Researcher: The target is a bacterial addiction module antidote protein: MKHMTDYESDLHEWLKSPKNAAAYLNAVLEEGDKSAMLLALREVAQANGGMAAIAERSHVKRESLYQMLSKRGNPELTSLFNVLHGMGLTITIQPMQKVEA

The starting binder is a nanobody: EVQLVESGGGVVQPGGSLRLSCAASGFTFRSHKMSWVRQAPGKGPEWVSSIFGRSGATLYADSVKGRFTISRDNSKNTLYLQMNSLRPEDTALYYCAKESFPGRSFEYSSQGTLVTVSS

A model of the two together, with the target as the first chain:
Amino acid sequence: MKHMTDYESDLHEWLKSPKNAAAYLNAVLEEGDKSAMLLALREVAQANGGMAAIAERSHVKRESLYQMLSKRGNPELTSLFNVLHGMGLTITIQPMQKVEA
Amino acid sequence: EVQLVESGGGVVQPGGSLRLSCAASGFTFRSHKMSWVRQAPGKGPEWVSSIFGRSGATLYADSVKGRFTISRDNSKNTLYLQMNSLRPEDTALYYCAKESFPGRSFEYSSQGTLVTVSS
């Protein structure tokens, strides 16, 4: 079995598109894993100017952004909205799809 | 031991279609994100598409979006890639890959399945 250890540069380039960033975050959000979602938000932030730039656009302190998006972070809802808006993204709610045969 | 065996490759004319399959064993298939990666002659590996384990959510590289469809059948431990509207630049050796967390490394077989798109 052959191992390939890093596609992060391909992911970084791909995530620079807001459309791709939204698709990525929505896919991760559907998995229901908070830590995976926080990691995905960090990845999008790094692709889109870095954590410092996102913190500035989101009107949060850099230290707070690092802490809320850390593995053990638990951002308040308002903080999450501000961070997403700082990335040029918004949230929409969709009904859950029924499982099809 | 993780095993991933690809099949379904072949020679097809531009505009044609192929469906690739990947038989997986040695891990809990339904809980893992799976991907297709391709490597054209003389080039490095290129990510093509991914499908998540729990949600079934799909992601596509811009070069294939709208033409390729990734899917999985967890009851058969099988990953699929439906490739439509094939172009000469899709010619490559295609590998299925299991994503490992953390670290985002991919595990894939050494063989792959060859797709050749030529007139």
């Amino acid at each position: 079995m052959k191992h390939m250890t890093d596609y992060e540069s391909d992911l970084h380039e791909w995530l620079k598109s807001p459309k791709n960033a939204a698709a990525y975050l929505n896919a991760v959000l559907e998995e229901g894993d908070k830590s995976a979602m926080l990691l995905a938000l960090r990845e999008v932030a790094q692709a889109n100017g870095g954590m410092a730039a996102i913190a500035e656009r989101s009107h949060v302190k850099r230290e707070s952004l690092y802490q809320m998006l850390s593995k053990r972070g638990n951002p308040e809802l308002t903080s999450l909205f501000n961070v997403l808006h700082g990335m040029g993204l918004t949230i929409t709610i969709q009904p859950m799809q029924k499982v099809e045969a | 031991e993780v095993q991933l065996v690809e099949s379904g490759g072949g020679v097809v004319q531009p505009g044609g279609s192929l469906r690739l399959s990947c038989a997986a064993s040695g891990f809990t298939f339904r809980s893992h994100k799976m991907s297709w990666v391709r490597q054209a002659p003389g080039k490095g590996p290129e990510w093509v598409s991914s499908i998540f384990g729990r949600s079934g959510a799909t992601l596509y590289a811009d070069s294939v979006k709208g033409r390729f469809t990734i899917s999985r059948d967890n009851s058969k431990n099988t990953l699929y890639l439906q490739m439509n509207s094939l172009r000469p630049e899709d010619t490559a050796l295609y590998y299925c890959a299991k994503e490992s967390f953390p670290g985002r490394s991919f595990e894939y077989s050494s063989q792959g399945t060859l797709v050749t798109v030529s007139s």

How does it sit?

Modeller: The structures are computed, so every binding effect is a prediction rather than a measurement. Numbering is sequential along each chain, not by an antibody scheme. Binder residues 106 to 108 lie along the target's N-terminal strand. The binder's Trp47, Phe52 and Leu59 cover a helical surface including target Trp14, Tyr24 and Val28, while its Arg54 and Ser55 hydrogen-bond to target Glu31.

Researcher: What does the binder replacement Arg104Lys do?

Modeller: Arg104 hydrogen-bonds to target Tyr24 and forms a salt bridge with target Glu43. Predicted affinity is about unchanged, so the starting design remains the current lead. Lysine finds no stable contact, suggesting that arginine's bonds add little here.

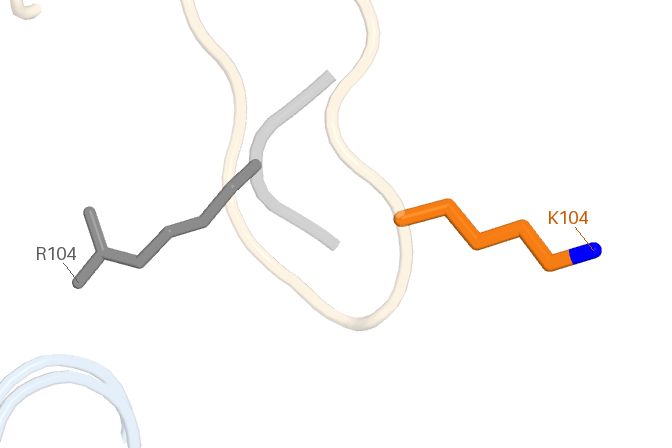
Arg104Lys, with the old side chain gray and the new orange; target residues, blue in close-ups, are too distant to appear. Only one of the repeated predictions is pictured each time, with dashes for its possible hydrogen bonds; only those that persist from model to model count as bonds in the text.

Researcher: And Phe52Arg + Ser55Gly + Phe106Ala?

Modeller: Phe52 rests on target Ala27, Val28 and Glu31, Ser55 bonds to that glutamate, and Phe106 meets target Met4 and Tyr7. The variant is predicted to bind worse. It has no reliable pose, though losing two aromatic rings plausibly costs hydrophobic packing.

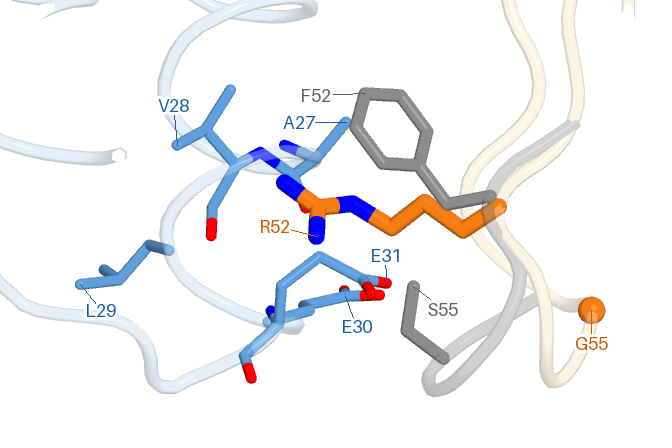
Phe52Arg + Ser55Gly laid onto the earlier pose, beside target Ala27 through Glu31.

Researcher: What about Ser105Thr + Tyr108His?

Modeller: Ser105 grazes target Met4 and Thr5, while Tyr108 lies against target Lys2 and Met4. The pair is predicted to be tolerated, without gain, and is not kept. Thr105 meets target Asp6, and His108 bonds to target Thr5 and the His3 backbone. Binder Pro45 loses target Met4, so gains and losses may cancel.

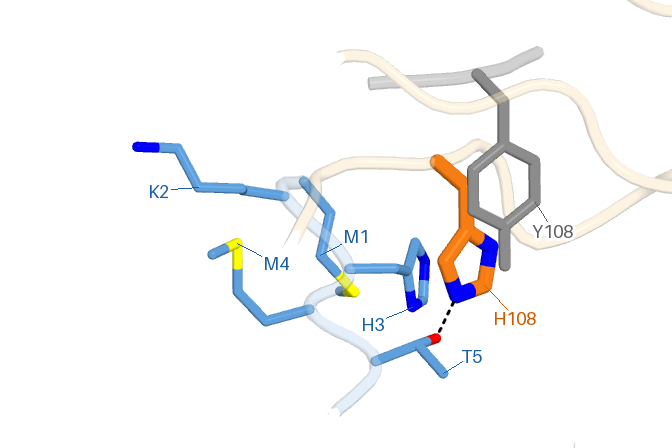
Tyr108His beside target Met1 through Thr5.

Researcher: How does Lys33Arg + Gly53Pro + Arg104Lys fare?

Modeller: Lys33 has no stable partner, Gly53 brushes target Glu31, and Arg104 holds target Tyr24 and Glu43. Predicted affinity is higher, and this becomes the current lead. Pro53 rests against target Glu31, while Arg33 and Lys104 make only glancing contacts. Proline may steady its loop, but its contribution is not isolated.

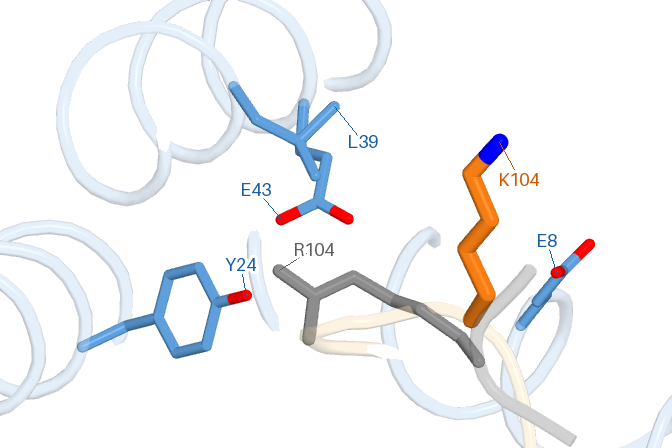
Arg104Lys with target Glu8, Tyr24, Leu39 and Glu43.

Researcher: What happens with Arg54Pro + Ser55Ala + Pro102Ala?

Modeller: Arg54 and Ser55 bond to target Glu31, and Pro102 skims target Leu39. The combination is predicted to be damaging. The pose shifts, positions 54 and 55 disengage, and Ala102 touches only lightly. Proline lacks a backbone NH and alanine a hydroxyl, which probably deprives the glutamate of hydrogen-bond donors.

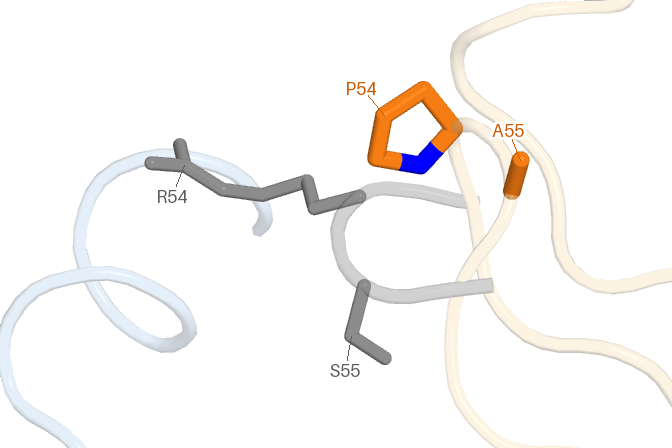
Arg54Pro + Ser55Ala, with the old binder laid onto the new pose and no target residue near enough to draw.

Researcher: And Ser105Thr + Phe106Leu?

Modeller: Ser105 grazes target His3 and Met4; Phe106 pairs backbones with target Met4 and leans on target Tyr7. This is predicted to bind better and is carried forward. Leu106 keeps the tyrosine contact but pairs with target Thr5, while Thr105 touches lightly. Binder Glu99 gains a hydrogen bond to target Tyr7, so the strand may be seated more favorably.

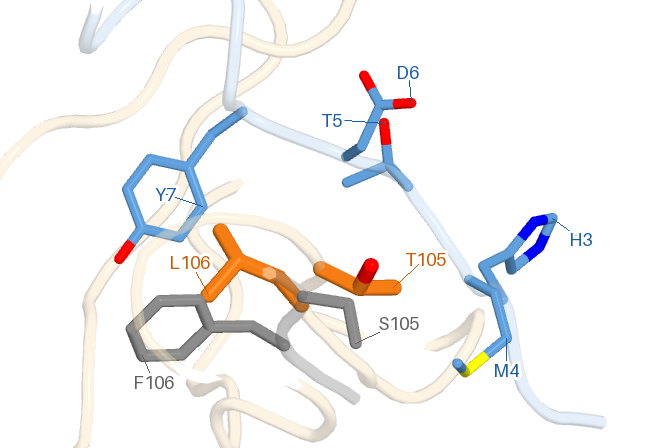
Ser105Thr + Phe106Leu along target His3 through Tyr7.

Researcher: What does Ser100Ile + Tyr108His do?

Modeller: Ser100 brushes target Met4, and Tyr108 now lies on target His3 and Thr5. The pair is predicted to be advantageous and joins the current lead. Binder Ile100 and Thr105 press against target Met4. His108 retains the backbone bond to target His3 and adds a hydrogen bond to target Thr5. Both nonpolar packing and the polar ring could help.

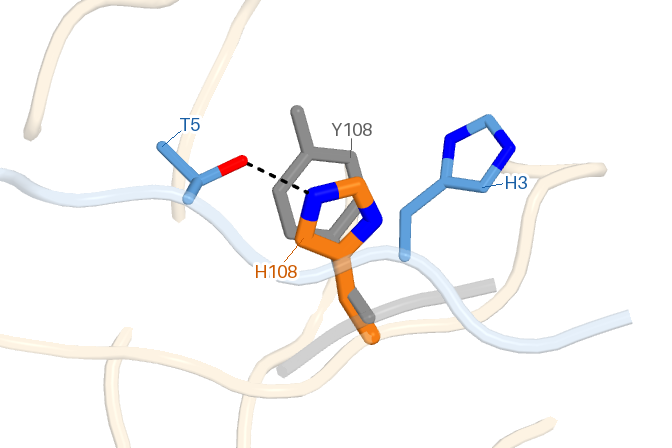
Tyr108His with target His3 and Thr5.

Researcher: What about Thr105Ser + His108Tyr?

Modeller: Thr105 contacts target Met4 and Asp6, and His108 bonds to target His3 and Thr5. Predicted affinity is lower. Ser105 only skims the target, and Tyr108 rests on target Lys2 without histidine's bonds, suggesting a looser hold on the strand.

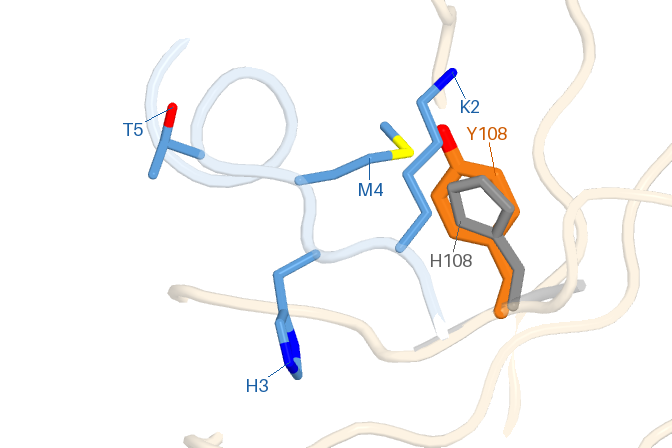
His108Tyr beside target Lys2 through Thr5.

Researcher: And Leu59Tyr + Ile100Leu + Glu107Leu?

Modeller: Leu59 sits among target Trp14, Ala23 and Tyr24, Ile100 touches target Met4, and Glu107 forms a salt bridge with target Lys2. This variant is predicted to bind far worse. No dependable pose emerges, but tyrosine may crowd the helical surface, and Leu107 cannot pair with a charge.

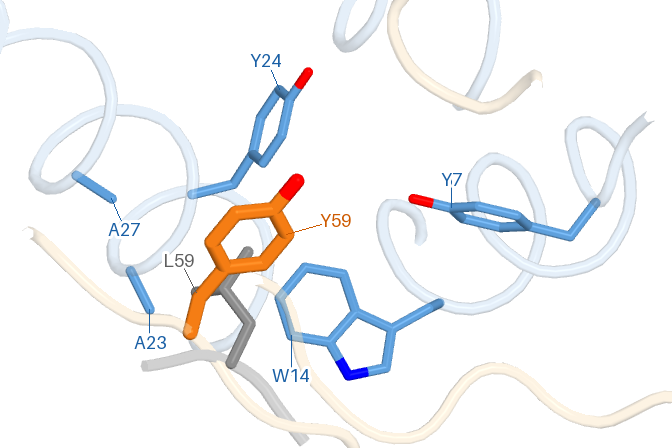
Leu59Tyr with target Tyr7, Trp14, Ala23, Tyr24 and Ala27.

Researcher: How does Gly103Ser fare?

Modeller: The Gly103 backbone bonds to target Tyr7. Predicted affinity is higher, so serine is kept. It has no stable target contact itself, but binder Phe101 gains target Ala36 and Leu39, and binder Lys104 gains target Tyr7, while Ile100 leaves target Met4. Serine is less flexible than glycine and may help by reshaping the loop.

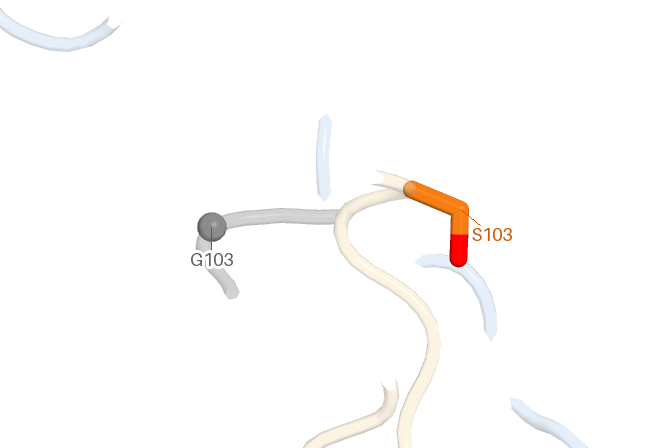
Gly103Ser, with the old binder laid onto the new pose and no target residue near enough to draw.

Researcher: What happens with Phe52Tyr + Ser55Gly?

Modeller: Phe52 covers target Ala27, Val28 and Glu31, and Ser55 meets target Glu30 and Glu31. The pair is predicted to be severely damaging, and its placement is uncertain. It may put a hydroxyl on a nonpolar patch while removing one that suits the glutamate.

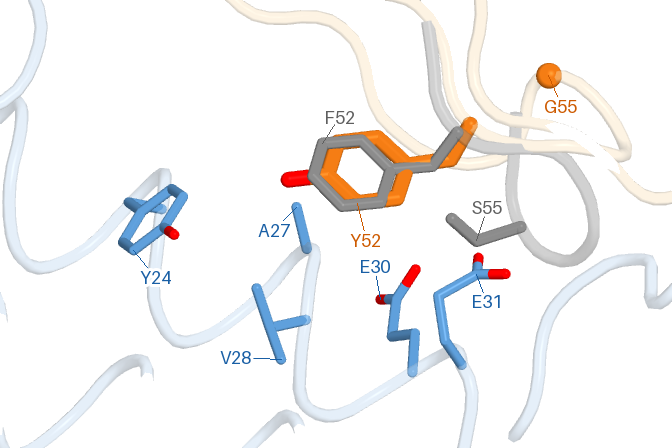
Phe52Tyr + Ser55Gly laid onto the earlier pose, near target Tyr24, Ala27, Val28, Glu30 and Glu31.

Researcher: And the trial of Pro53Gly + Thr105Ser + His108Tyr?

Modeller: Pro53 rests on target Glu31, Thr105 on target Met4, and His108 bonds to target His3 and Thr5. Predicted affinity is far lower. Gly53 and Ser105 make only faint contact, and Tyr108 keeps the backbone pairing but loses the bond to target Thr5. Both interface regions seem to loosen.

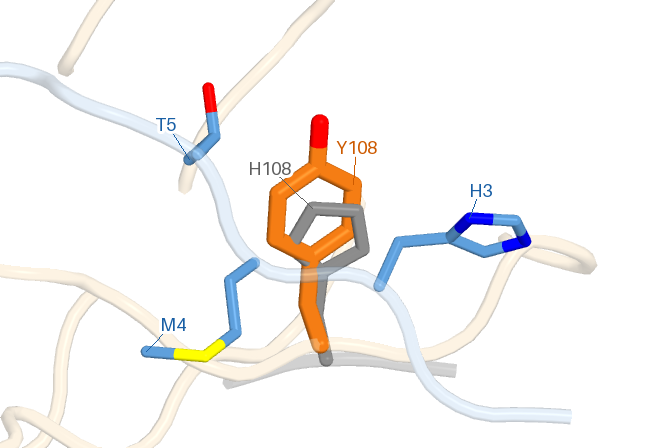
His108Tyr with target His3, Met4 and Thr5.

Researcher: What about Pro53Ser + Leu59Ile + Lys104Arg?

Modeller: Pro53 meets target Glu31, and Leu59 target Trp14, Ala23 and Tyr24. Lys104 now engages target Tyr7, Glu8, Leu11 and Glu43. The design is predicted to bind much worse. Ser53 and Arg104 add hydrogen bonds to target Glu31 and Tyr24 respectively, but Ile59 reaches only target Trp14. Lost packing or loop rigidity may outweigh the added bonds.

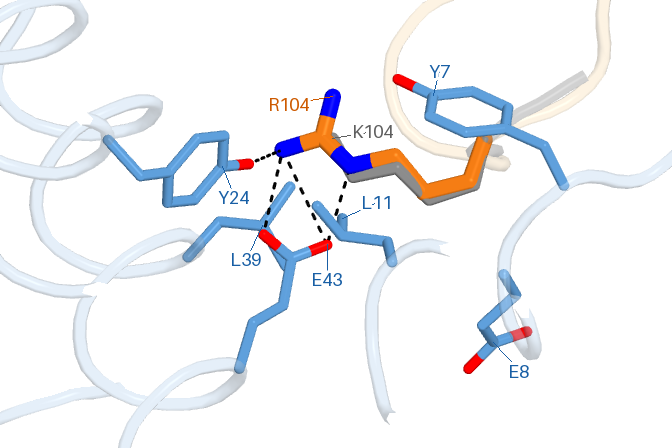
Lys104Arg among target Tyr7, Glu8, Leu11, Tyr24, Leu39 and Glu43.

Researcher: What does Leu59Val + His108Leu do?

Modeller: Leu59 spans target Trp14, Ala23 and Tyr24, while His108 bonds to target His3 and Thr5. Predicted affinity is much lower. Val59 retains only the tryptophan, and Leu108 keeps the backbone pairing but cannot bond to the threonine through its side chain. Shorter reach and lost polarity could both matter.

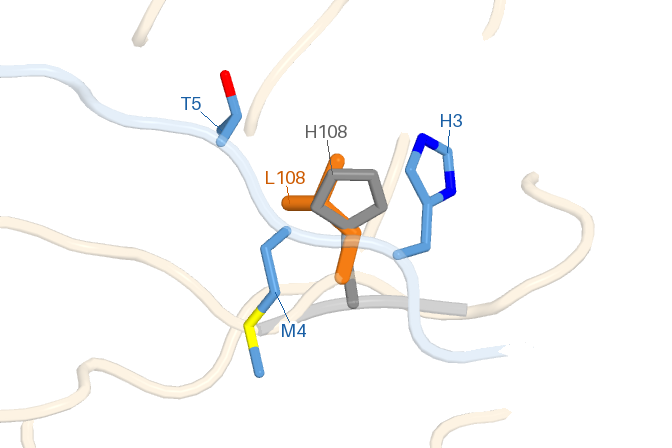
His108Leu beside target His3, Met4 and Thr5.

Researcher: And Phe52Tyr + Glu107Ser?

Modeller: Phe52 lies on target Ala27, Val28 and Glu31, and Glu107 on target Lys2 and Met4. These replacements are predicted to be highly damaging. The pose shifts, Tyr52 loses target Val28, and Ser107 disengages. The added ring hydroxyl, the missing salt bridge to target Lys2, or both may be responsible.

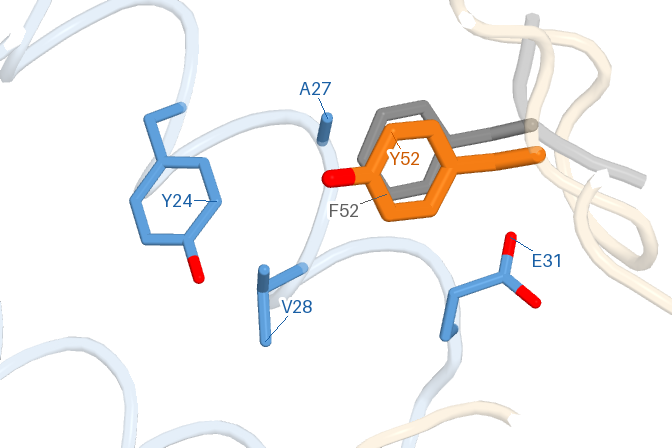
Phe52Tyr with target Tyr24, Ala27, Val28 and Glu31.

Researcher: How does Pro53Ser + Thr105Val fare?

Modeller: Pro53 contacts target Glu31, and Thr105 target Met4. The variant is predicted to bind far worse. Ser53 bonds to the glutamate, but binder Ser55 loses a bond to it, and Val105 scarcely reaches the methionine. Proline's rigidity or threonine's hydroxyl may help position their neighbors.

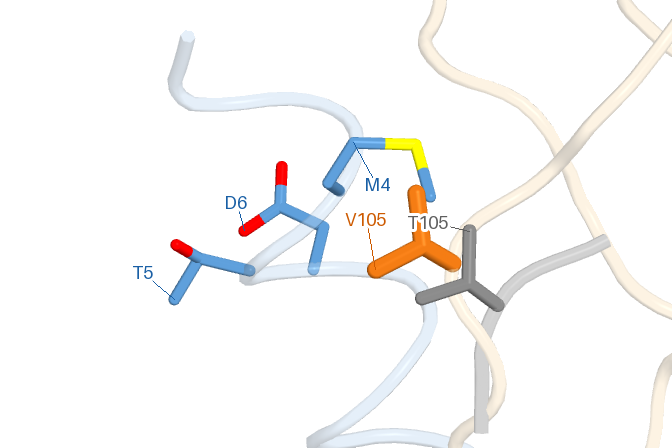
Thr105Val beside target Met4, Thr5 and Asp6.

Researcher: What about Phe52Met + Pro53Leu + Pro102Gly?

Modeller: Phe52 and Pro53 together cover target Ala27, Val28 and Glu31, and Pro102 grazes target Leu39. Predicted affinity is far lower. The new residues keep those contacts, which leaves the result largely unexplained. Looser loops are possible, since binder Glu99 loses its bond to target Tyr7 and Phe101 leaves target Ala36.

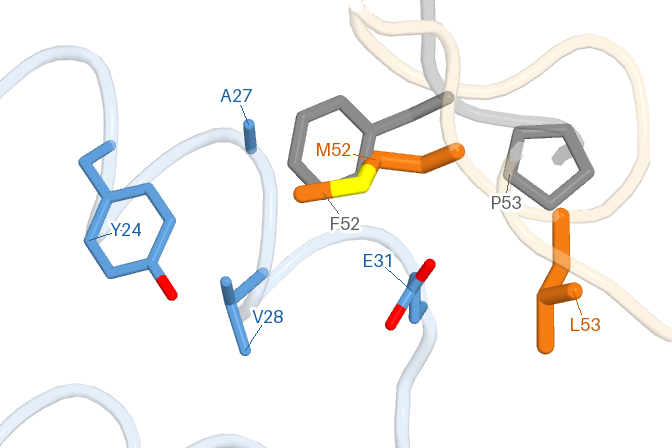
Phe52Met + Pro53Leu near target Tyr24, Ala27, Val28 and Glu31.

Researcher: And Pro53Gly + Thr105Gly + His108Tyr?

Modeller: Pro53 touches target Glu31, Thr105 target Met4, and His108 target His3 and Thr5. This is predicted to be very damaging. Both glycines barely reach their partners, and Tyr108 pairs with the backbone of target Lys2 instead of His3. Added flexibility and a bulkier ring may disturb the strand alignment.

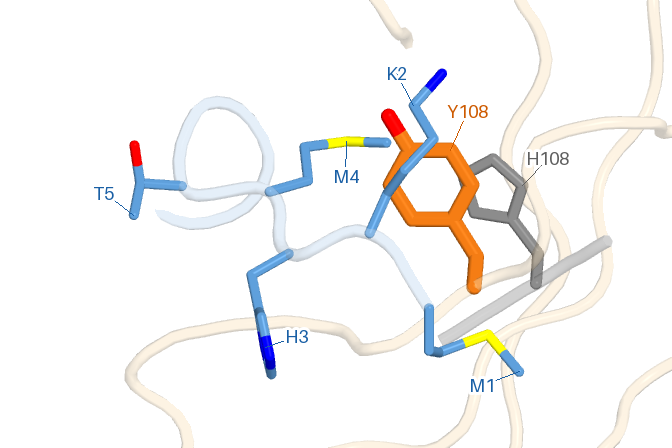
His108Tyr along target Met1 through Thr5.

Researcher: What happens with Phe101Val + Lys104Phe?

Modeller: Phe101 rests on target Ala36 and Leu39; Lys104 lies along target Tyr7, Glu8 and Leu11 and pairs with target Glu43. The variant is predicted to bind worse. Val101 loses contact, probably being too short. Phe104 keeps target Tyr7 and Leu11 but cannot form the salt bridge.

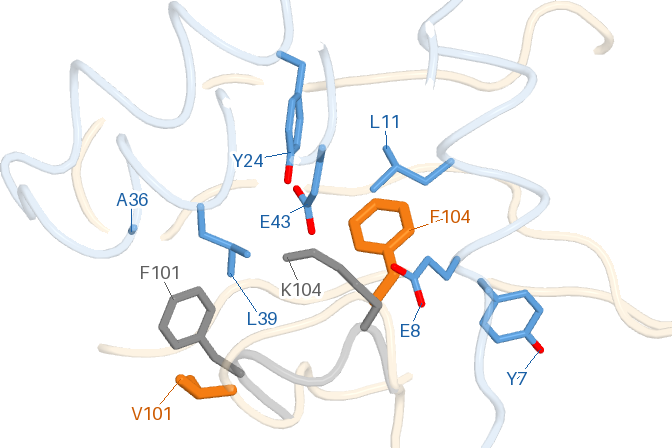
Phe101Val + Lys104Phe with target residues including Tyr7, Leu11, Ala36, Leu39 and Glu43.

Researcher: Which design is best overall?

Modeller: The current lead, carrying Lys33Arg + Gly53Pro + Ser100Ile + Gly103Ser + Arg104Lys + Ser105Thr + Phe106Leu + Tyr108His. It is predicted to bind far better than the start, with a confidently modelled interface.

Its sequence is: EVQLVESGGGVVQPGGSLRLSCAASGFTFRSHRMSWVRQAPGKGPEWVSSIFPRSGATLYADSVKGRFTISRDNSKNTLYLQMNSLRPEDTALYYCAKEIFPSKTLEHSSQGTLVTVSS

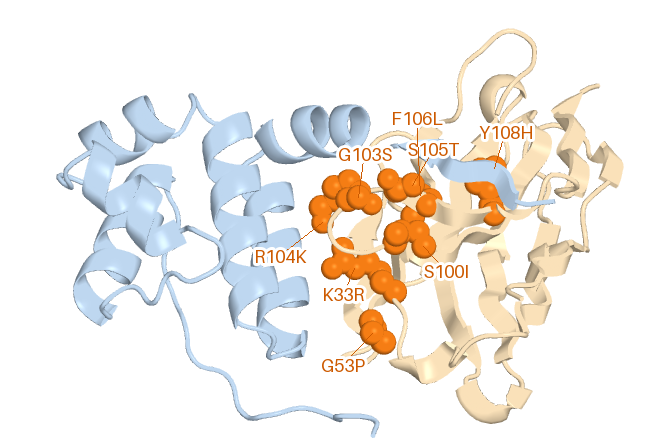
The final complex, target pale blue and binder pale orange, with side chains that differ from the start as orange spheres.

Researcher: What does this target want from a binder?

Modeller: Along the target's N-terminal segment, the predictions favor backbone pairing through binder Lys104, Leu106 and His108. They also favor threonine at 105 against target Met4, an acid at 107 facing target Lys2, and a polar ring at 108 for target Thr5.

On the helices, they favor hydrophobic cover from binder Trp47, Phe52, Leu59 and Phe101, with a positive charge at 104 near target Glu43. Target Glu31 appears to suit a rigid Pro53 followed by hydrogen-bond donors at 54 and 55. Serine at 103, the only gain traced to a single replacement, seems to help through loop shape.

The predictions disfavor replacing binder Phe52, Pro53 or Leu59, even with similar residues, and removing the polar groups at 55, 107 or 108. Those warnings come from combined replacements, so each position's share remains uncertain.